# A nanobody against a T9SS type A sorting domain-containing protein

The starting design is a nanobody (VHH) of 123 residues, set against a T9SS type A sorting domain-containing protein from Nonlabens. The target sequence may be only one domain of that protein.

Target: MTTASTGEATDSSIRLYPNPAHKFIKITANNPIKSVSITEMHGRMISQTQFTGISNEQRVELAQLVSGIYFVTVKSDVGEKVEKLIVH

Starting design: QVQLVESGGGLVQAGGSLRLSCAASESLSSILAMGWFRQAPGPEREFVATILIDDGFTYYRNSVKGRFTISRDNAKNTVYLQMNNMKPEDTAVYYCAALRKSGRVGPDGFQYWGQGTQVTVSS

Predicted starting complex, target first:
């Protein structure tokens, strides 16, 4: 039995809040956060932020997003997670 | 790893209705969103509809709003696209797509894709 592929590693410690959000979100995890990407409901990537530090907490500004629902992919050193984000 | 199998495509007269089904190989509880896309004869694949599995929220391309309805049946691990008042411009190969709660978003946004099912609307 082969191990799970690299693309399926999940970091279940990843949380983002507030949700719904207005101007920003905070993302926390038990491991350093490497990147955050925001994707529209139809799949188009709107933004991607790479982080060079070693921090388990990052802030992402949303001021340029119109109200709606987005998918947020968070990558950490050990895995990744996709979350629904509601922006007011 | 998520396999998606579309069914229900075929030939329909303009003004008619057709329902597409997309069966997922795993429980919908692990899936954040499922959607339908279509590829007409021509260069572009286009978005049709998305459903968020947990709360049932739906989002549609403007040109299909009011005519198409996306829905899900969690017990059958299946998402549907009910297409009413169909027009010749709806002719396309329709693809089901899924985005898991964990994993990686691909270049087109969704991780997993079905094989497609042909829908043809005759005038």
């Amino acid at each position: 039995m082969t191990t799970a592929s690299t693309g399926e590693a999940t970091d279940s410690s990843i949380r983002l809040y507030p949700n719904p959000a207005h101007k920003f979100i905070k993302i926390t995890a038990n491991n350093p956060i490497k990147s955050v990407s925001i994707t529209e409901m139809h799949g188009r990537m709107i933004s991607q932020t790479q982080f060079t530090g070693i921090s388990n907490e990052q802030r992402v500004e949303l001021a340029q997003l119109v109200s709606g629902i987005y998918f947020v992919t968070v990558k950490s050193d050990v895995g990744e997670k996709v979350e629904k984000l509601i922006v007011h | 790893q998520v396999q998606l199998v579309e069914s229900g495509g075929g030939l329909v007269q303009a003004g008619g209705s057709l329902r597409l089904s997309c069966a997922a190989s795993e429980s919908l509880s692990s899936i954040l969103a499922m959607g339908w896309f279509r590829q007409a004869p021509g260069p572009e694949r286009e978005f049709v509809a998305t459903i968020l599995i947990d709360d049932g929220f739906t989002y549609y391309r403007n040109s299909v709003k009011g005519r198409f309805t996306i829905s899900r049946d969690n017990a059958k691990n299946t998402v549907y696209l009910q297409m009413n008042n169909m027009k010749p411009e709806d002719t396309a190969v329709y693809y089901c797509a899924a985005l898991r709660k964990s994993g990686r978003v691909g270049p087109d946004g969704f991780q997993y894709w079905g094989q497609g099912t042909q829908v043809t609307v005759s005038s």

Every structure and binding effect described here is computed, not measured. Numbering is sequential along each chain and follows no antibody scheme.

The nanobody covers a largely hydrophobic patch of strands and adjoining loops. Its L32 and A33 in CDR1 and L99 in CDR3 gather on the target's F71, with both leucines also reaching V82. In CDR2, T50, L52, F57 and Y59 surround the target's M41, while D55 forms a salt bridge with the target's K84. Framework residues F37 and F47 rest on the target's H42. CDR3 adds backbone hydrogen bonds from K101 to the target's V82 and from G109 to its G43.

Each design is made from, and compared with, the best one so far, which we call the template.

## The hydrophobic patch and the flanks of CDR3

We begin with L32V/L99P. Both binder leucines pack on the target's F71 and V82. The design scores below the template, and its position on the target is uncertain. Valine has less reach and proline restricts the backbone, so either could disturb the packing.

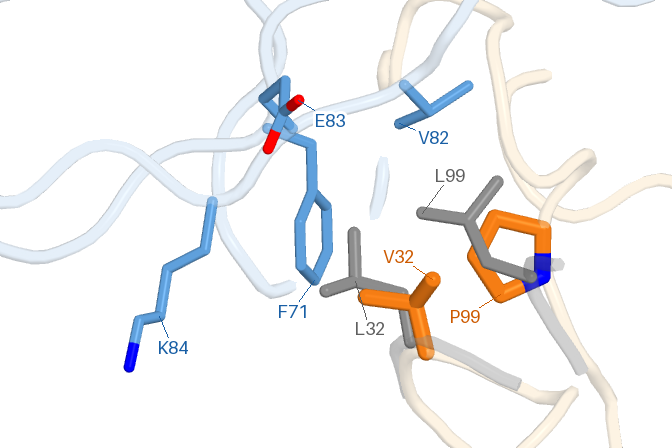
L32V/L99P overlaid on the earlier pose near F71 and V82, with old side chains gray, new ones orange and target residues blue. Throughout, dashed lines are the polar contacts of just the one model drawn; the description keeps to bonds found in a majority of the models.

F110P changes a CDR3 residue that only grazes the target's M41, H42, G43 and F71. Predicted binding is reduced, and no reliable pose emerges. With so little direct contact at stake, the phenylalanine may matter mainly as a support for the loop.

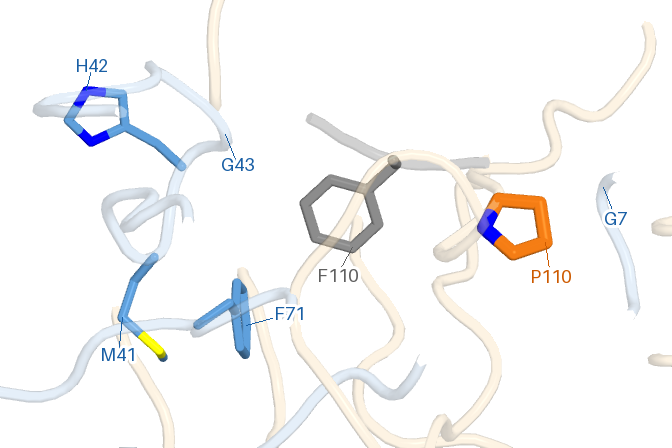
F110P overlaid on the earlier pose near the target's M41, H42, G43 and F71.

Next is R104K/G109R. The binder's R104 lies near the like-charged target residue K75, and G109 makes its backbone hydrogen bond to G43. The pair is computed to be unfavorable and leaves the docking unresolved. Lysine retains the positive charge, while arginine may not tolerate the backbone shape that glycine allows.

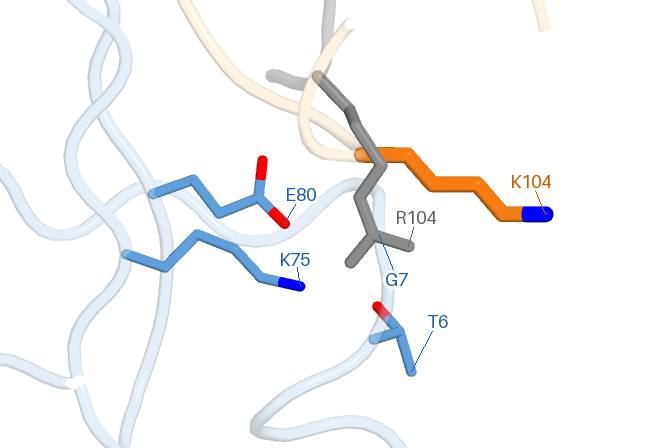
R104K with the target's T6, G7, K75 and E80.

R100Q removes a charge from a CDR3 residue that just brushes the target's V82. This design scores below the template and cannot be placed with confidence. So faint a contact does not explain the loss.

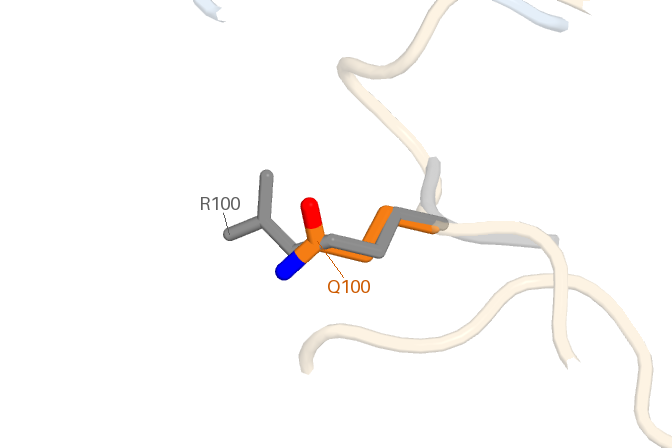
R100Q overlaid on the earlier pose, with no target residue close enough to draw.

## CDR3 and the target's N-terminal segment

S102W replaces a CDR3 serine that hydrogen bonds to the target's T10 and packs against it. Predicted binding is greatly improved, and this design becomes the template. Tryptophan gives up the hydrogen bond but still packs on T10, and its broad ring probably buries more surface. In this template, the binder's R100 also forms a salt bridge with the target's E8, and V105 packs on the target's T73.

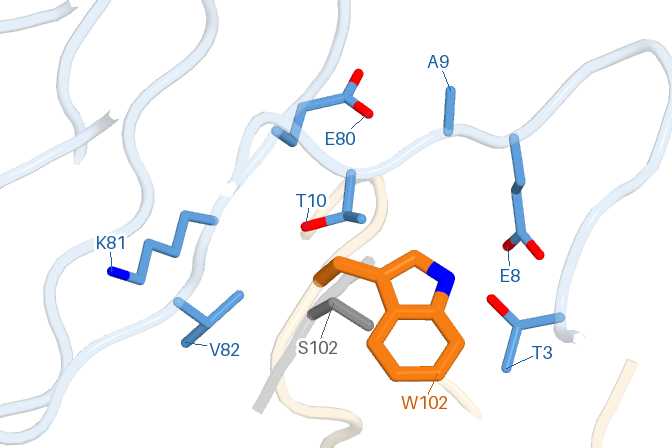
S102W among the target's E8, A9, T10, E80 and V82.

R100I/G106L changes that bridging arginine and a glycine in marginal contact with the target's M45. The design scores far below the template, with no trustworthy pose. Isoleucine cannot pair with E8, although leucine might also strain the loop.

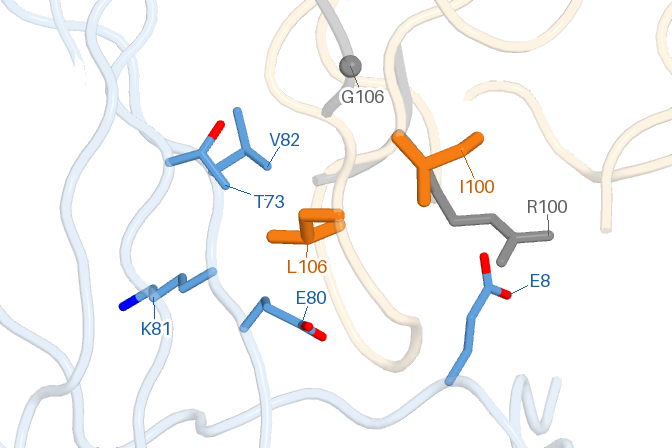
R100I/G106L overlaid on the earlier pose near the target's E8, T73, E80 and V82.

W102Q exchanges the ring lying on the target's T10 for a flexible polar side chain. It is computed to be strongly unfavorable, and the pose becomes uncertain. Since serine and glutamine both fare much worse than tryptophan, a large flat surface seems more useful here than a small polar group.

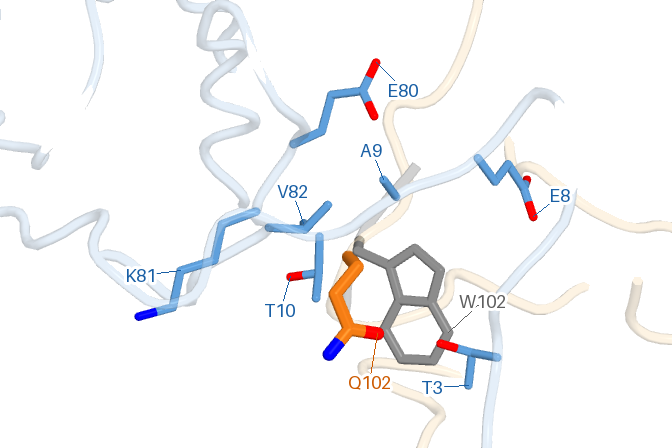
W102Q overlaid on the earlier pose near the target's E8, T10 and E80.

In T50N/R100F, the CDR2 threonine packs on the target's M41 and hydrogen bonds to its backbone, while the arginine pairs with E8. Predicted binding is sharply reduced, and no dependable placement is found. Phenylalanine has no charge and asparagine lacks threonine's methyl group, so both sites may suffer.

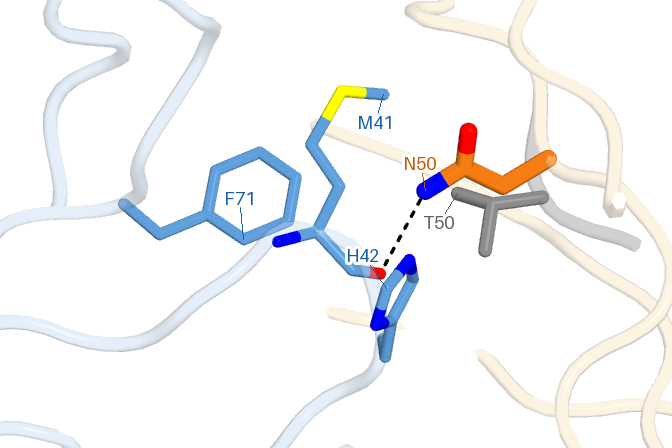
T50N with the target's M41, H42 and F71.

R100L/G103R takes away the arginine paired with E8 and puts one in place of a glycine that skims the target's T73, E80 and V82. The design scores below the template. L100 only grazes V82, while R103 packs on the target's E80, makes a backbone hydrogen bond with it and approaches the like-charged K75.

The loop appears to shift as well. The binder's D108 gains a hydrogen bond to the target's S37 and packs on T73, while V105 leaves T73, G109 loses its bond to G43 and R104 moves away from K75. The new contacts apparently do not repay those lost.

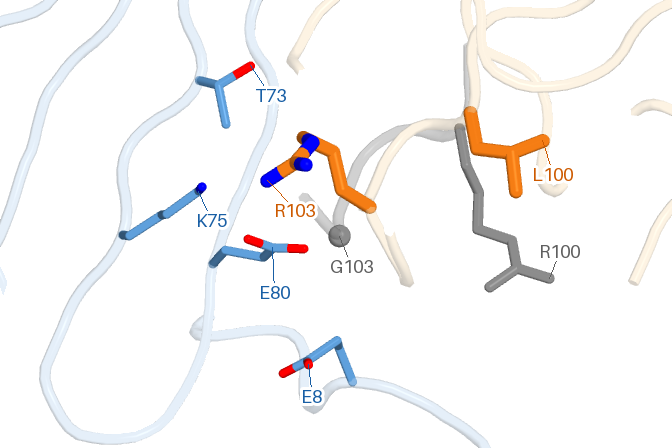
R100L/G103R with the target's E8, T73, K75 and E80.

## CDR2 and CDR3 around the target's M41 loop

F57Y/P107K alters a CDR2 ring packed on the target's M41 and I69, and a CDR3 proline lightly touching its G43 and M45. Predicted binding is improved, so both mutations enter the template. Y57 keeps the same packing, and K107 just grazes G43. The contacts offer no clear explanation, and neither mutation can take the credit alone.

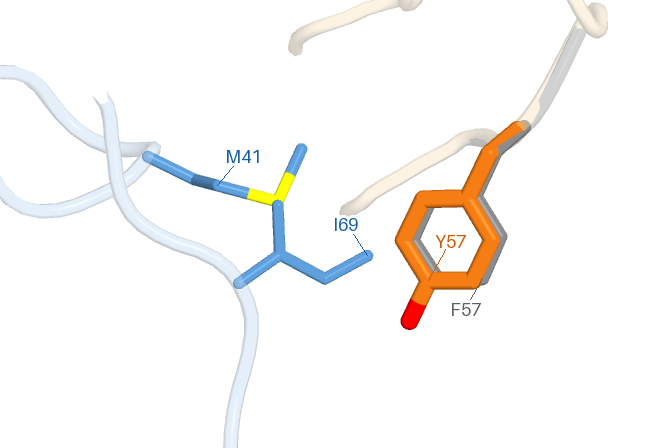
F57Y with the target's M41 and I69.

Y57N/G109Q replaces that ring on M41 and I69, along with the glycine whose backbone bonds to G43. The combination is computed to be highly unfavorable, with no settled pose. Asparagine is a poor partner for hydrophobic side chains, and glutamine may hinder the close approach to G43. Both designs that replace G109 lose ground, but each carries another mutation.

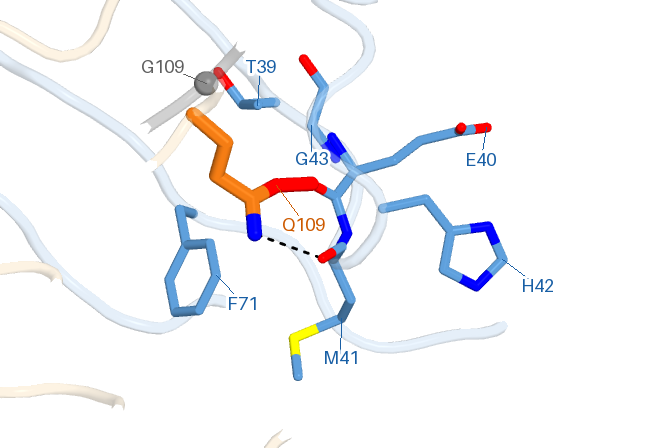
G109Q with the target's M41, H42, G43 and F71.

R100I now appears by itself, replacing the salt-bridge partner of the target's E8. It scores far below the template. Isoleucine makes only a glancing contact with V82, which suggests that the charge pair is valuable in this template. R100Q also lost ground before the bridge appeared, so arginine may have a further role, perhaps in shaping CDR3.

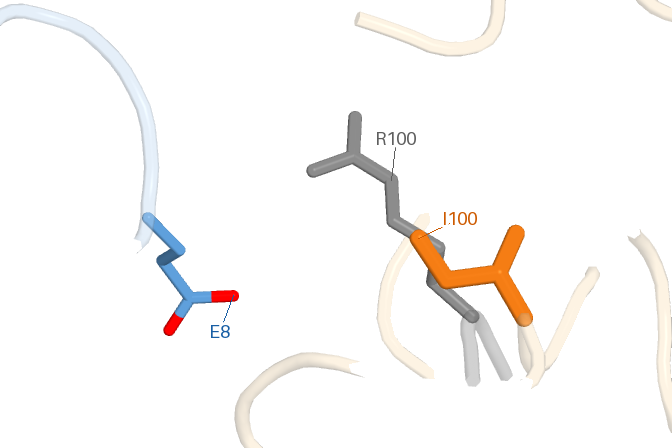
R100I with the target's E8.

G103I puts a branched side chain on the glycine that sits lightly against the target's T73, E80 and V82. Predicted binding is greatly reduced, and the nanobody has no well-defined position. The loop may need glycine's flexibility or small size here, which would also fit the rearrangement seen with R100L/G103R.

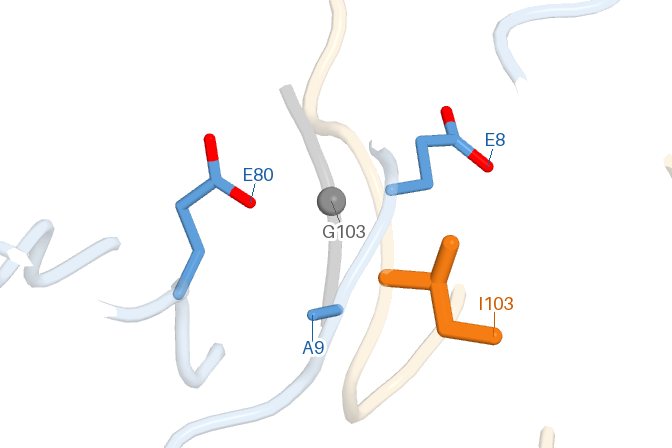
G103I overlaid on the earlier pose near the target's E8, A9 and E80.

G106P/D108S changes two peripheral CDR3 residues. G106 has no persistent target contact in this template, and D108 only brushes the target's H42 and G43. The pair is computed to be favorable and is carried forward. P106 lightly touches M45, S108 lightly touches G43, and the binder's R104 no longer sits near the target's K75. A stiffer loop or relief of that repulsion could help, though the two mutations are not separated.

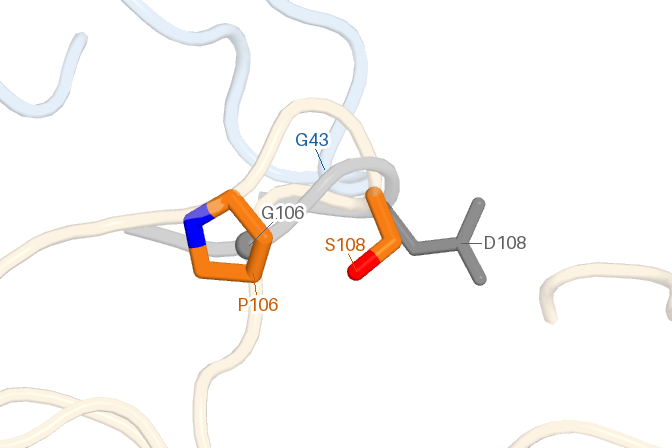
G106P/D108S with the target's G43.

P106F swaps the proline at the edge of the target's M45 for an aromatic residue. The design scores below the template. Phenylalanine still only grazes M45, so its bulk adds little, and the backbone restraint of proline may be missed.

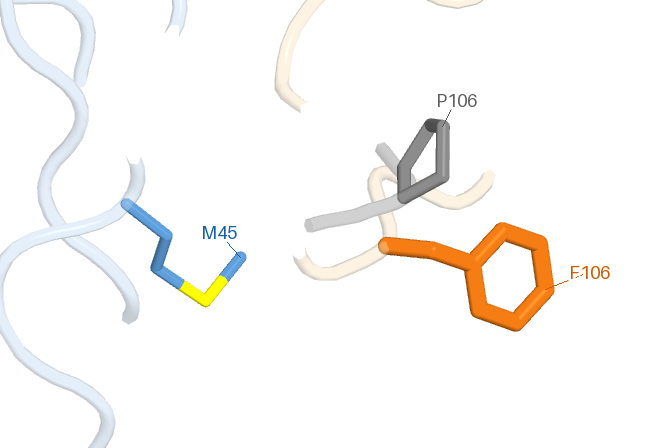
P106F with the target's M45.

## The strand surface around F71 and V82

L99G/V105A shortens two CDR3 side chains, the leucine on the target's F71 and V82 and the valine on its T73. Predicted binding is much reduced, and the docking is unresolved. Both mutations remove nonpolar surface and probably leave gaps against the strands.

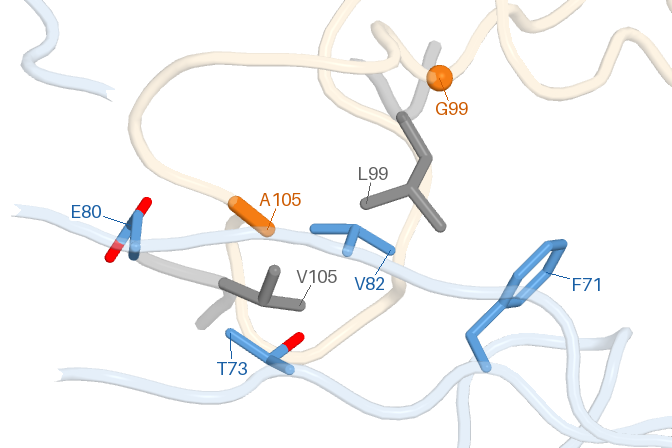
L99G/V105A with the target's F71, T73, E80 and V82.

L32G/L52R involves a CDR1 leucine that now packs on the target's F71, V82 and E83, and a CDR2 leucine on its M41, I69, F71 and K84. The design scores well below the template and yields no credible pose. Glycine strips away packing, while arginine would bring a positive charge into a hydrophobic site beside K84.

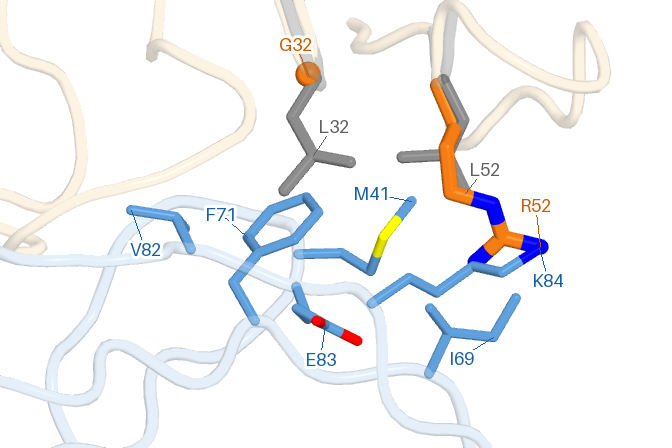
L32G/L52R overlaid on the earlier pose near the target's M41, I69, F71, V82 and K84.

L32T/S108R changes the same CDR1 leucine and the serine that brushes the target's G43. It is computed to be strongly unfavorable. T32 still packs on F71 and V82 but no longer on E83, and R108 only skims the target's G43 and R44.

Elsewhere, the binder's L52 loses contact with I69. W102 gains packing on E80, V105 packs on M45, and K107 forms a backbone hydrogen bond with M45. Thinner packing on the hydrophobic patch may outweigh these gains, although arginine near R44 could also contribute to the loss.

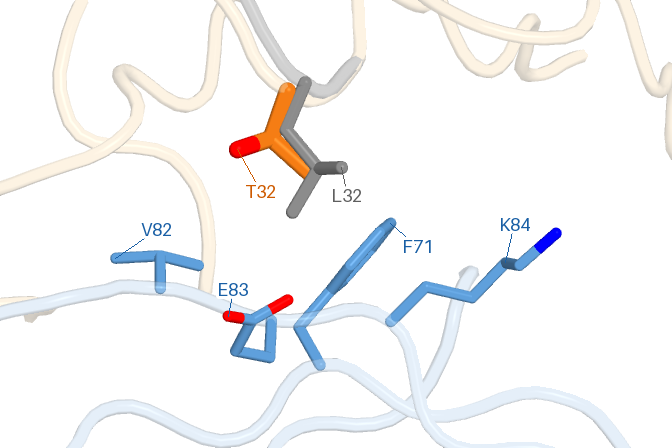
L32T with the target's F71, V82, E83 and K84.

## The whole interface

The best design carries F57Y/S102W/G106P/P107K/D108S. It scores far above the starting design, and its predicted interface is confident.

Final design: QVQLVESGGGLVQAGGSLRLSCAASESLSSILAMGWFRQAPGPEREFVATILIDDGYTYYRNSVKGRFTISRDNAKNTVYLQMNNMKPEDTAVYYCAALRKWGRVPKSGFQYWGQGTQVTVSS

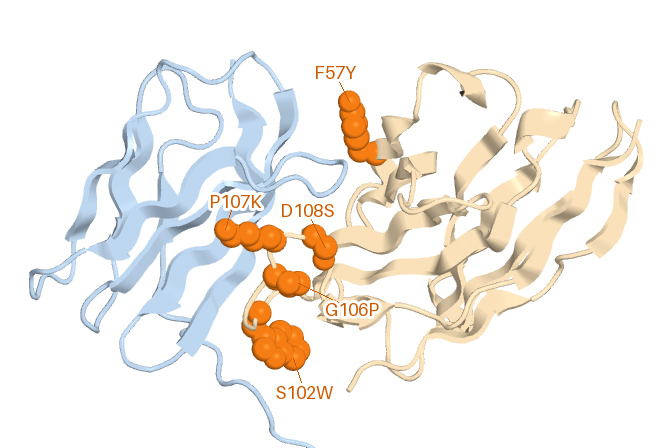
The final complex, with the target pale blue, the binder pale orange and side chains that differ from the start as orange spheres.

The predictions favor a hydrophobic core on the target's M41, I69, F71 and V82. The binder supplies it with leucines at 32, 52 and 99, A33 and aromatic rings at 57 and 59. Around it, V105 rests on the target's T73, F47 on H42 and F110 on G43. Polar anchors join the binder's T50 to the M41 backbone, D55 to K84 and the K101 backbone to V82.

The clearest single gain is tryptophan at binder position 102, which in the final design packs on the target's E8 and T10 and hydrogen bonds to the E8 backbone. Arginine is favored at 100, although its salt bridge to E8 is not among the final design's main contacts. In the rest of CDR3, the predictions favor glycine at 103, proline over phenylalanine at 106 and, less certainly, glycine at 109.

They disfavor replacing R100 or W102, adding bulk at 103 and putting proline at 110. Designs that shrink the core side chains or make them polar also score lower, although that evidence comes from paired mutations.